Target, NrdH-redoxin from Salinicoccus: MNKKVNVVVWEKQDCPYCEEVKRYLTDNGFEYRTVDISRHEALREVLLIKYGVDDVPVVEIGFGNRFDAVTEMGIPKLEKTIRHYRMSN

Starting binder, a nanobody (VHH): EVQLQASGGGFVQPGGSLRLSCAASGYTLSGDVMGWFRQAPGKEREFVSAIGAGNSTATYYADSVKGRFTISRDNSKNTVYLQMNSLRAEDTATYYCAPLNGELVWLILYDPDYWGQGTQVTVSS

Here is the predicted structure of the unmutated complex.
């Protein structure tokens, strides 16, 4: 069974760090989906309930319905988490 | 894959009450933050309520339903409920439930075919 890693970027409008995160993912060969909380402000509450944060970007990475989340600023933290999910894992 | 079944809808007069249920087969709901969404004809899908995972008491309600709707879960029945009181015409919609991870939230927002039927709530005199 070939498992495809699922990457979701929670983002908002006018967010340079969100763009930096997306560029990193593209450059490293990860497909991803986005959830734009600027159009769906109530979904910010999901981040609060689940991860204790109310701002973006938040990157969810996982297989199926099980995800790790990167909520801290910084590409090095994203890289550390996502390497668990690279194809050679 | 995950199969979620929302049920309990129906016709009700303004001021009435309904209790919706969200159950899963082959999937344990207690480990996830769970949410309710609704969609009226011609409108975008709206986030209505959420409840935290496990023993969490954290909840969220949209302003339009706060004070009237109560979300709860019964982990022994692998079920999440939405108690809807003081129903109004504007609550008329199809209601959907989902675990709130980013993939499923994305599907809720952007893939209308993913969710199947939902459960219809119609509030009219």
């Amino acid at each position: 069974m070939n498992k495809k890693v699922n990457v979701v970027v929670w983002e908002k409008q006018d967010c340079p760090y969100c763009e930096e995160v997306k560029r990193y993912l593209t450059d490293n060969g990860f497909e991803y989906r986005t959830v734009d909380i600027s159009r769906h402000e109530a979904l910010r509450e999901v981040l609060l309930i689940k991860y204790g944060v109310d701002d973006v970007p938040v990157v969810e990475i996982g297989f199926g319905n099980r995800f790790d989340a990167v909520t801290e600023m910084g590409i090095p933290k994203l890289e550390k988490t996502i390497r668990h999910y690279r194809m050679s894992n | 894959e995950v199969q979620l079944q929302a049920s309990g809808g129906g016709f009700v007069q303004p001021g009435g009450s309904l209790r919706l249920s969200c159950a899963a087969s082959g999937y344990t709901l207690s480990g996830d933050v769970m949410g309710w969404f609704r969609q009226a004809p011609g409108k975008e899908r709206e986030f209505v309520s959420a409840i935290g995972a496990g023993n969490s008491t954290a909840t969220y309600y949209a302003d339009s339903v706060k004070g009237r709707f109560t979300i709860s879960r019964d982990n022994s029945k692998n079920t999440v409920y939405l108690q809807m009181n003081s129903l109004r015409a504007e609550d008329t919609a199809t209601y959907y439930c989902a675990p709130l991870n980013g993939e499923l939230v994305w599907l809720i927002l952007y893939d209308p075919d993913y969710w199947g039927q939902g459960t219809q709530v119609t509030v009219s005199s």

The site has a helical side, where the target presents A42, L43, E45, V46, I49 and K50, and a strand side that includes N6, V8, W10, R33, V35, E60 and F67. Its loops add H40 and N65. The nanobody's CDR3 spans both sides, while CDR1, CDR2 and the framework mostly meet the helical one. Numbering is sequential along each chain, with no antibody scheme.

Every structure and binding change here is computed, and none is measured. Each trial makes replacements in the best design so far, the incumbent.

## Trial 1: A50Y and E103W

Does binding rise after A50Y and E103W?

Prediction: Yes, it rises, and this variant becomes the incumbent. In CDR2, A50 only grazes target I49, whereas tyrosine lies against target A42, E45, V46 and I49 and hydrogen-bonds to the A42 backbone. In CDR3, E103 gives up a hydrogen bond to target N6 and a salt bridge to target R33. Tryptophan covers both residues, plus V8 and F67. Broader packing plausibly helps, though the credit cannot be divided.

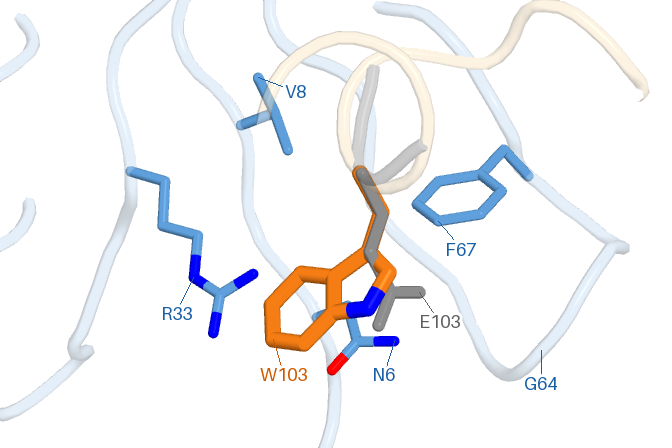
E103W beside target N6, V8, R33, G64 and F67, with the old side chain gray, the new one orange and target residues blue. Throughout, dashed lines are the polar contacts of just the one model drawn; the description keeps to bonds found in a majority of the models.

## Trial 2: Y50F

Does Y50F hurt or help binding?

Prediction: It helps, and F50 is carried forward. Removing the hydroxyl costs the backbone hydrogen bond and the contact with target E45, but the ring stays against target A42, V46 and I49. This greasy patch may suit a plain ring better than one with a polar tip to bury.

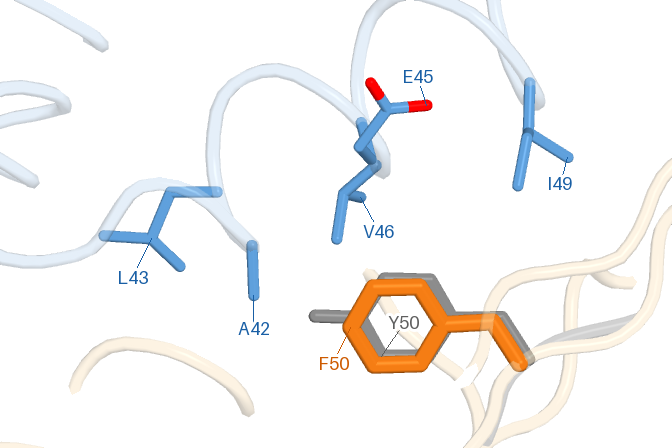
Y50F beside target A42, L43, E45, V46 and I49.

## Trial 3: V33E and V105I

Could you tell me whether the V33E, V105I variant loses or gains affinity?

Prediction: It loses a great deal, so the incumbent stays. In CDR1, V33 rests on target I49 and K50. Glutamate forms a salt bridge with K50 but leaves I49, as does binder A58. In CDR3, isoleucine keeps valine's contact with target W10 and trades V35 for L43. The salt bridge may not repay the lost packing.

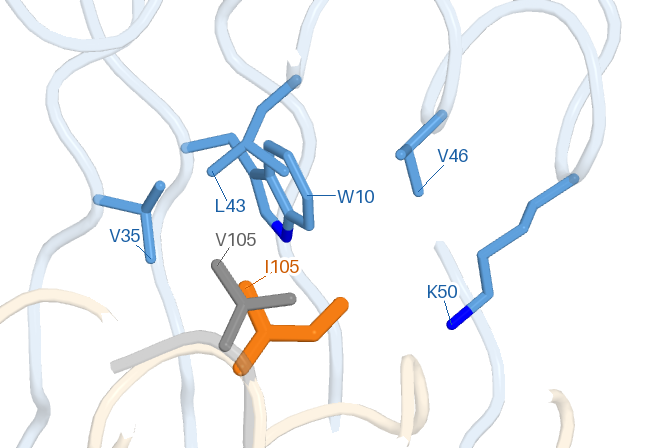
V105I beside target W10, V35, L43, V46 and K50.

## Trial 4: Y27N and Y110L

Does the Y27N, Y110L variant bind less well than the incumbent?

Prediction: Yes, far less well, and it is dropped. Y27 in CDR1 lies against target N65 and hydrogen-bonds to it, while Y110 in CDR3 brushes target T34 and R39. Neither smaller replacement keeps a lasting contact. A new salt bridge from binder D32 to target K50 apparently cannot compensate.

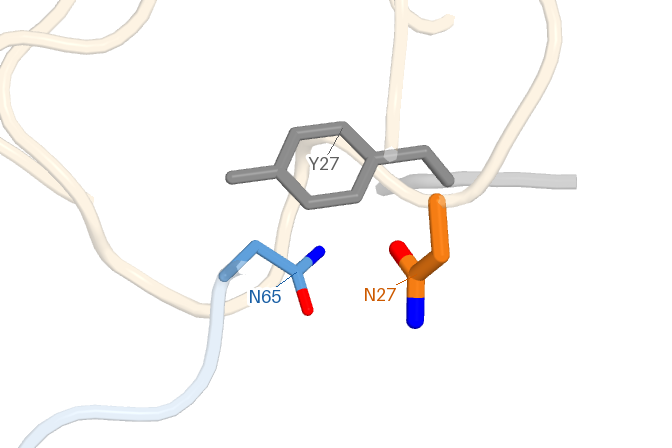
Y27N beside target N65.

## Trial 5: T59M and W106F

Does binding rise after T59M and W106F?

Prediction: No, it falls sharply, and neither is kept. Position 59 in CDR2 loses its faint contact with target I49. Phenylalanine at 106 still meets target R33, as tryptophan does, but binder W103 slips off target V8. The larger ring may help brace CDR3, although T59M could also be responsible.

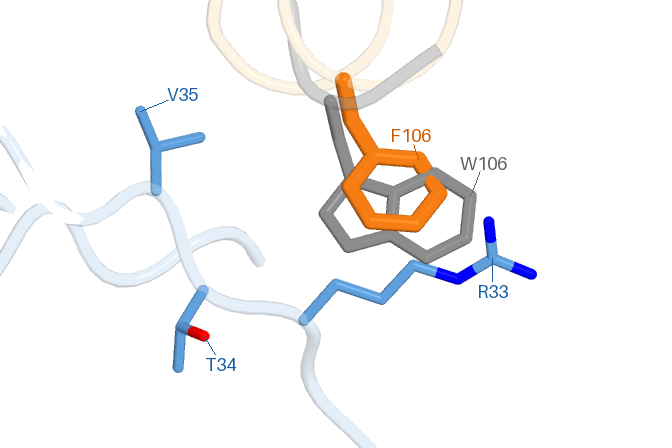
W106F beside target R33, T34 and V35.

## Trial 6: F50L, T59S and L107P

Do F50L, T59S and L107P together hurt or help?

Prediction: They hurt badly, and the incumbent stands. Leucine at 50 keeps target V46 and I49 but exchanges A42 for E45. Serine at 59 loses threonine's light touch on target I49, and proline at 107 skims target R33 as leucine does. Binder V105 also leaves target W10, perhaps because proline constrains the CDR3 backbone nearby.

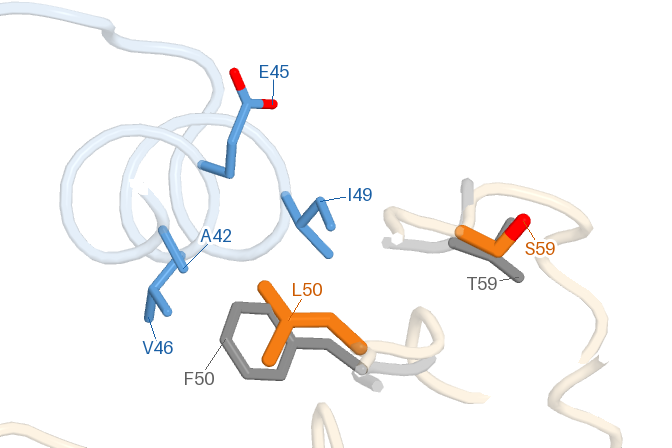
F50L and T59S beside target A42, E45, V46 and I49.

## Trial 7: F50L, G52S and L100Y

Does the F50L, G52S, L100Y variant lose or gain affinity?

Prediction: It loses heavily and is set aside. Leucine at 50 again misses target A42, and binder A58 loses target I49. Serine at 52, like glycine, only grazes I49. Tyrosine at 100 preserves leucine's contact with target V46 and its backbone hydrogen bond to target K50. The missing ring at 50 is a suspect, but F50L is never tested alone.

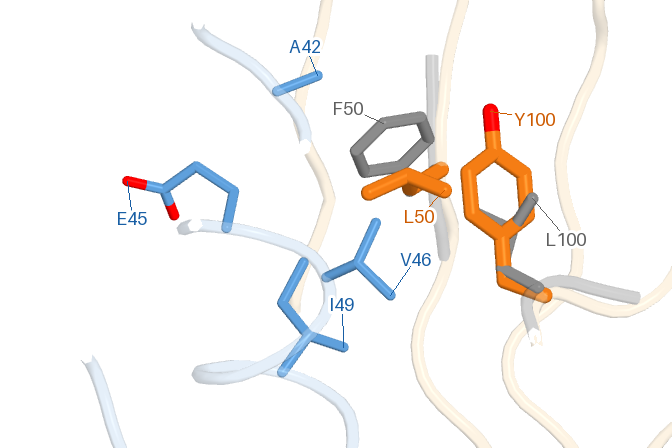
F50L and L100Y beside target A42, E45, V46 and I49.

## Trial 8: V33E

Does the V33E variant bind less well than the incumbent?

Prediction: Yes, much less well, so V33 stays. Valine sits against target I49 and K50, but the glutamate variant has no reliable modelled placement, so its contacts cannot be read. In this background, a charge beside the nonpolar I49 may be costly.

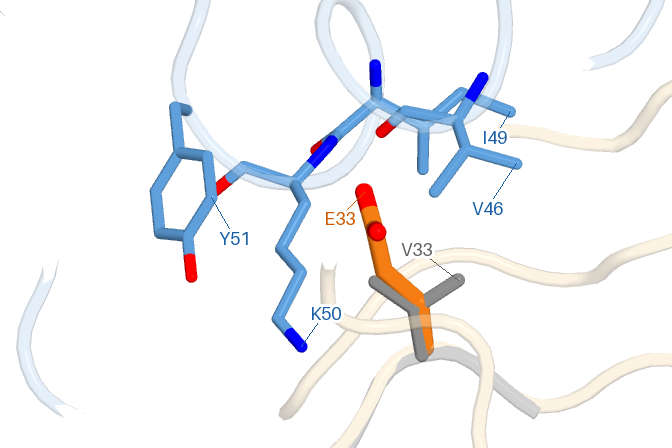
V33E, laid onto the earlier design's pose, beside target V46, I49, K50 and Y51.

## Trial 9: L100P

Does binding rise after L100P?

Prediction: No, it drops steeply, and L100 stays. Proline still touches target V46, but the backbone hydrogen bond to target K50 disappears, and binder F50 loses target I49. Binder D32 gains a salt bridge to target K50. Proline lacks an amide hydrogen and stiffens the chain, either of which could explain the loss.

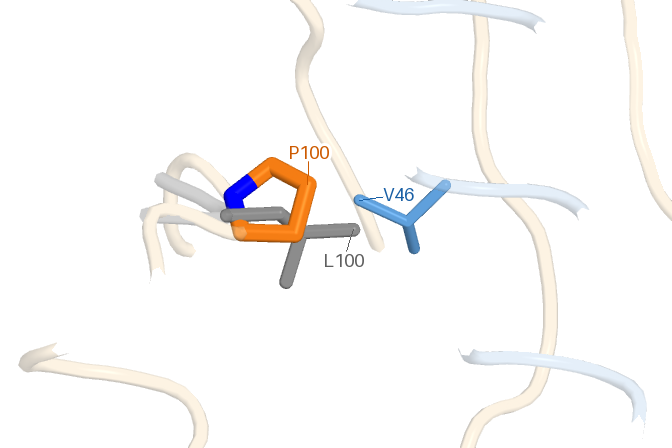
L100P beside target V46.

## Trial 10: L107V

Does L107V hurt or help binding?

Prediction: It hurts, and L107 stays. Leucine and valine both make only glancing contact with target R33, so the contacts do not explain this result.

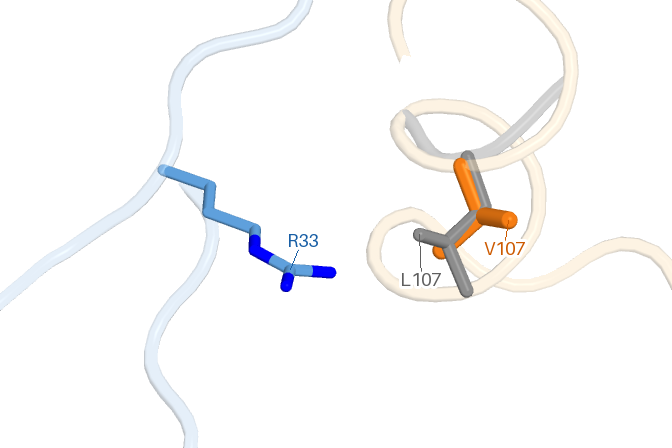
L107V beside target R33.

## Trial 11: V105S and L109V

Can you tell whether the V105S, L109V variant loses or gains affinity?

Prediction: It loses a lot and is discarded. In the incumbent, V105 nestles against target W10 and V35, while L109 skims target V35, R39, H40 and L43. The variant cannot be placed with confidence. A small polar serine probably suits this hydrophobic spot poorly, though shortening L109 may contribute.

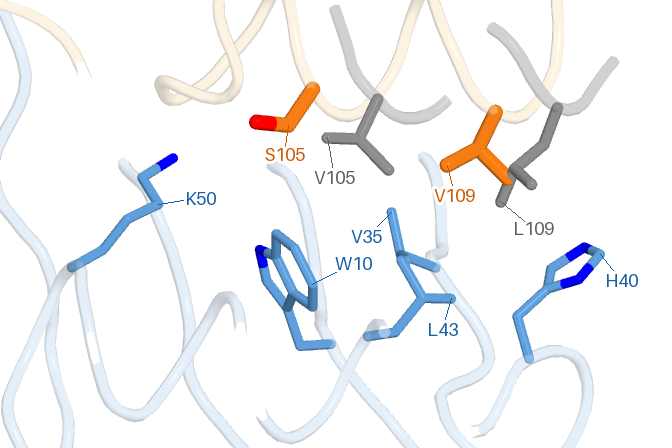
V105S and L109V beside target W10, V35, H40, L43 and K50.

## Trial 12: Y27N and W103E

Does the Y27N, W103E variant bind less well than the incumbent?

Prediction: Yes, less well, and neither is kept. Asparagine at 27 again loses target N65. Glutamate at 103 hydrogen-bonds to target N6 but abandons tryptophan's contacts with V8, R33 and F67. Binder W106 picks up target V35, which seems too little to offset losing both rings.

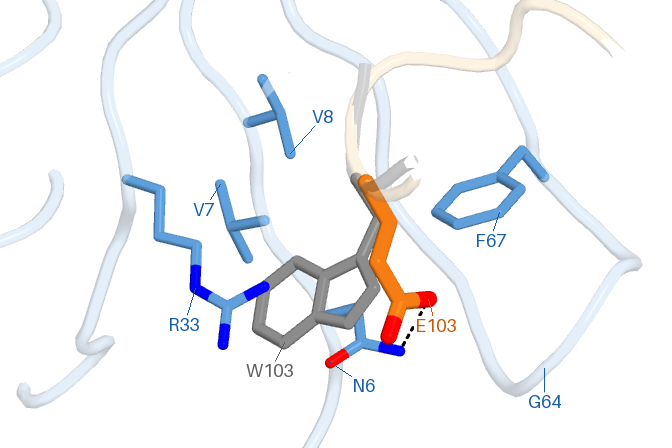
W103E beside target N6, V7, V8, R33, G64 and F67.

## Trial 13: V33E, L104Q and V105I

Does binding rise after V33E, L104Q and V105I?

Prediction: Yes, it rises, and this variant becomes the incumbent. E33 forms a salt bridge with target K50 while keeping valine's contacts with I49 and K50. I105 retains target W10 and V35 and adds L43 and V46. L104 has no lasting target contact, but glutamine hydrogen-bonds to target N65, which binder V2 and P99 now touch too.

L104Q is the only difference from trial 3, so it turns the result around in this combination. Its hydrogen bond may settle the binder where the other replacements fit.

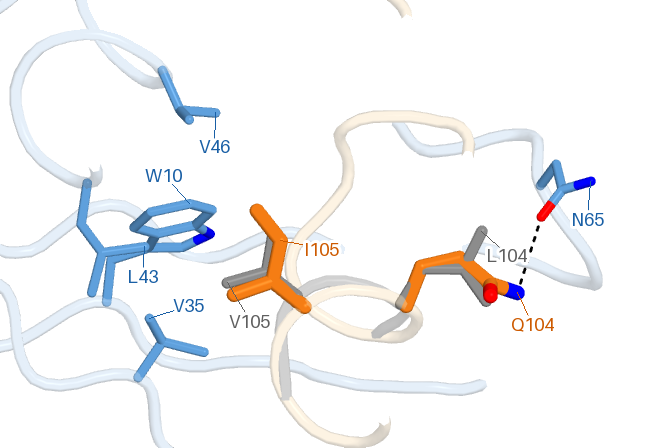
V105I and L104Q beside target W10, V35, L43, V46 and N65.

## Trial 14: E33L and W103E

Do E33L and W103E together hurt or help?

Prediction: They hurt greatly, and the incumbent holds. Leucine at 33 touches target V46, I49 and K50 but cannot form the salt bridge. Glutamate at 103 hydrogen-bonds to target N6 and again gives up V8, R33 and F67. Binder F50 also loses target I49, and binder P99 loses target N65. Either replacement could be costly.

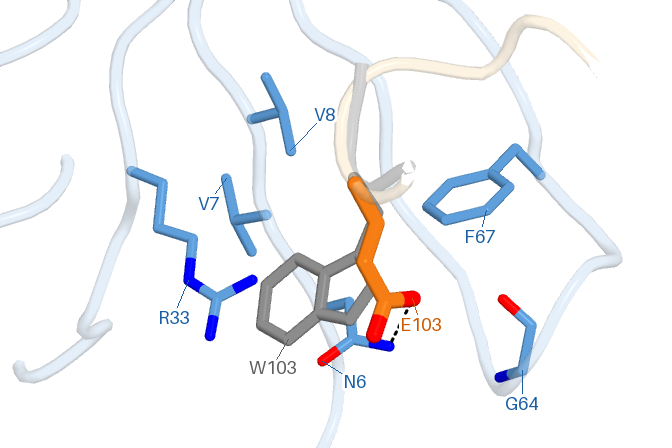
W103E beside target N6, V7, V8, R33, G64 and F67.

## Trial 15: E33V

Does the E33V variant lose or gain affinity?

Prediction: It loses affinity, so E33 stays. Valine keeps the contacts with target I49 and K50, but the salt bridge goes, while binder Y110 gains target R39. Compared with trial 8, the preference has reversed: glutamate seems to pay off only with support, here from Q104 and I105.

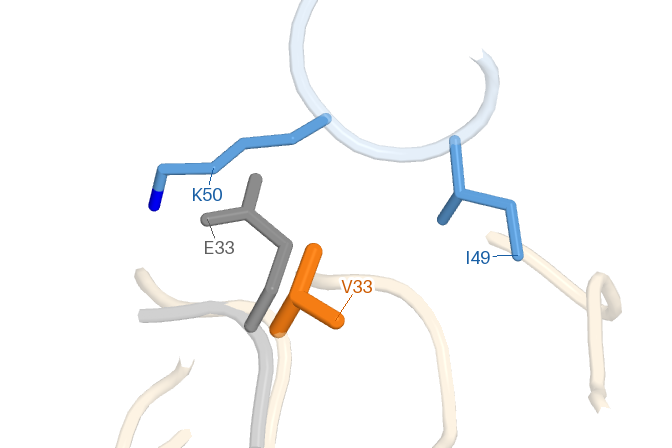
E33V beside target I49 and K50.

## Trial 16: A58W and N101K

Does the A58W, N101K variant bind less well than the incumbent?

Prediction: Yes, far less well, and it is dropped. Tryptophan at 58 extends alanine's contact with target I49 to K50, and lysine at 101 touches target F67 as asparagine does. But the binder shifts, its E33 losing target K50 entirely and its V2 leaving target N65. Added bulk, or a positive charge near K50, may be the cause.

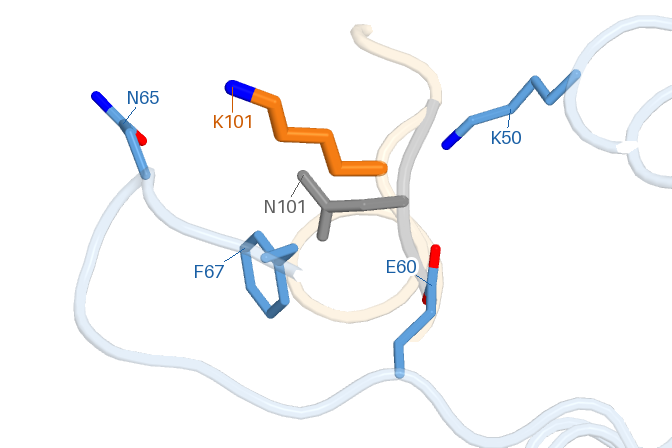
N101K beside target K50, E60, N65 and F67.

## Trial 17: G102L

Does binding rise after G102L?

Prediction: No, it falls a long way, and G102 stays. Glycine's backbone hydrogen-bonds to target E60, whereas leucine loses that bond and rests on target N65. The binder moves, pulling its V2 and P99 off N65 and its F47 off target H40. There is probably little room for a side chain here.

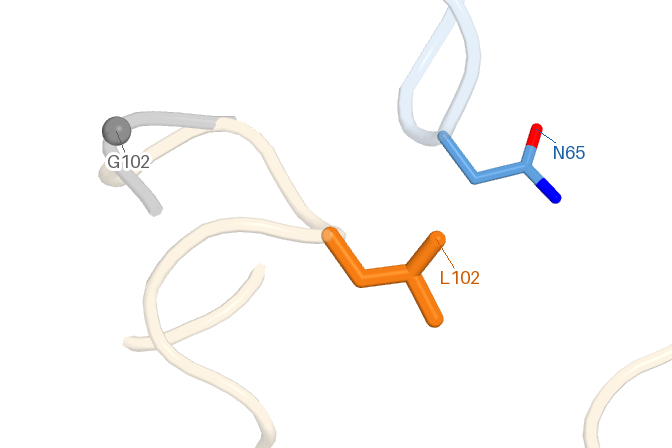
G102L beside target N65, with the old binder laid onto the new pose.

## What this target wants

The best design comes from trial 13 and carries V33E, A50F, E103W, L104Q and V105I. Its modelled interface is confident, and it is predicted to bind far better than the start.

Final sequence: EVQLQASGGGFVQPGGSLRLSCAASGYTLSGDEMGWFRQAPGKEREFVSFIGAGNSTATYYADSVKGRFTISRDNSKNTVYLQMNSLRAEDTATYYCAPLNGWQIWLILYDPDYWGQGTQVTVSS

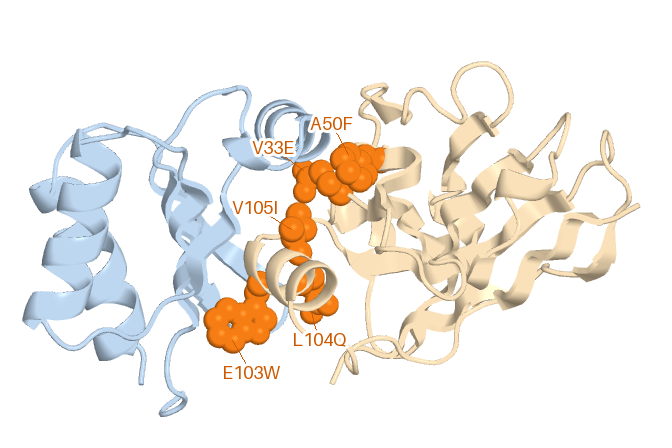
The final complex, with the target pale blue, the binder pale orange and side chains that differ from the start as orange spheres.

The predictions favor hydrophobic cover on both sides of the site. Phenylalanine at binder position 50 suits target A42, V46 and I49, and tryptophan at 103 spans target N6, V8, R33 and F67. An aliphatic side chain at 105 fits against target W10 and V35. Only the preference at 50, over tyrosine, is tested alone.

Polar contacts appear to depend on their setting. The predictions favor Q104 reaching target N65, and E33 pairing with target K50 when Q104 and I105 accompany it. They also favor keeping the backbone hydrogen bonds of binder L100 and G102, leucine at 107 and, less certainly, the rings of Y27 and W106.

They disfavor proline at 100, leucine at 102 and glutamate at 33 on its own. On evidence from combined replacements, they also count against leucine at 50, glutamate at 103, serine at 105, and tryptophan at 58 paired with lysine at 101.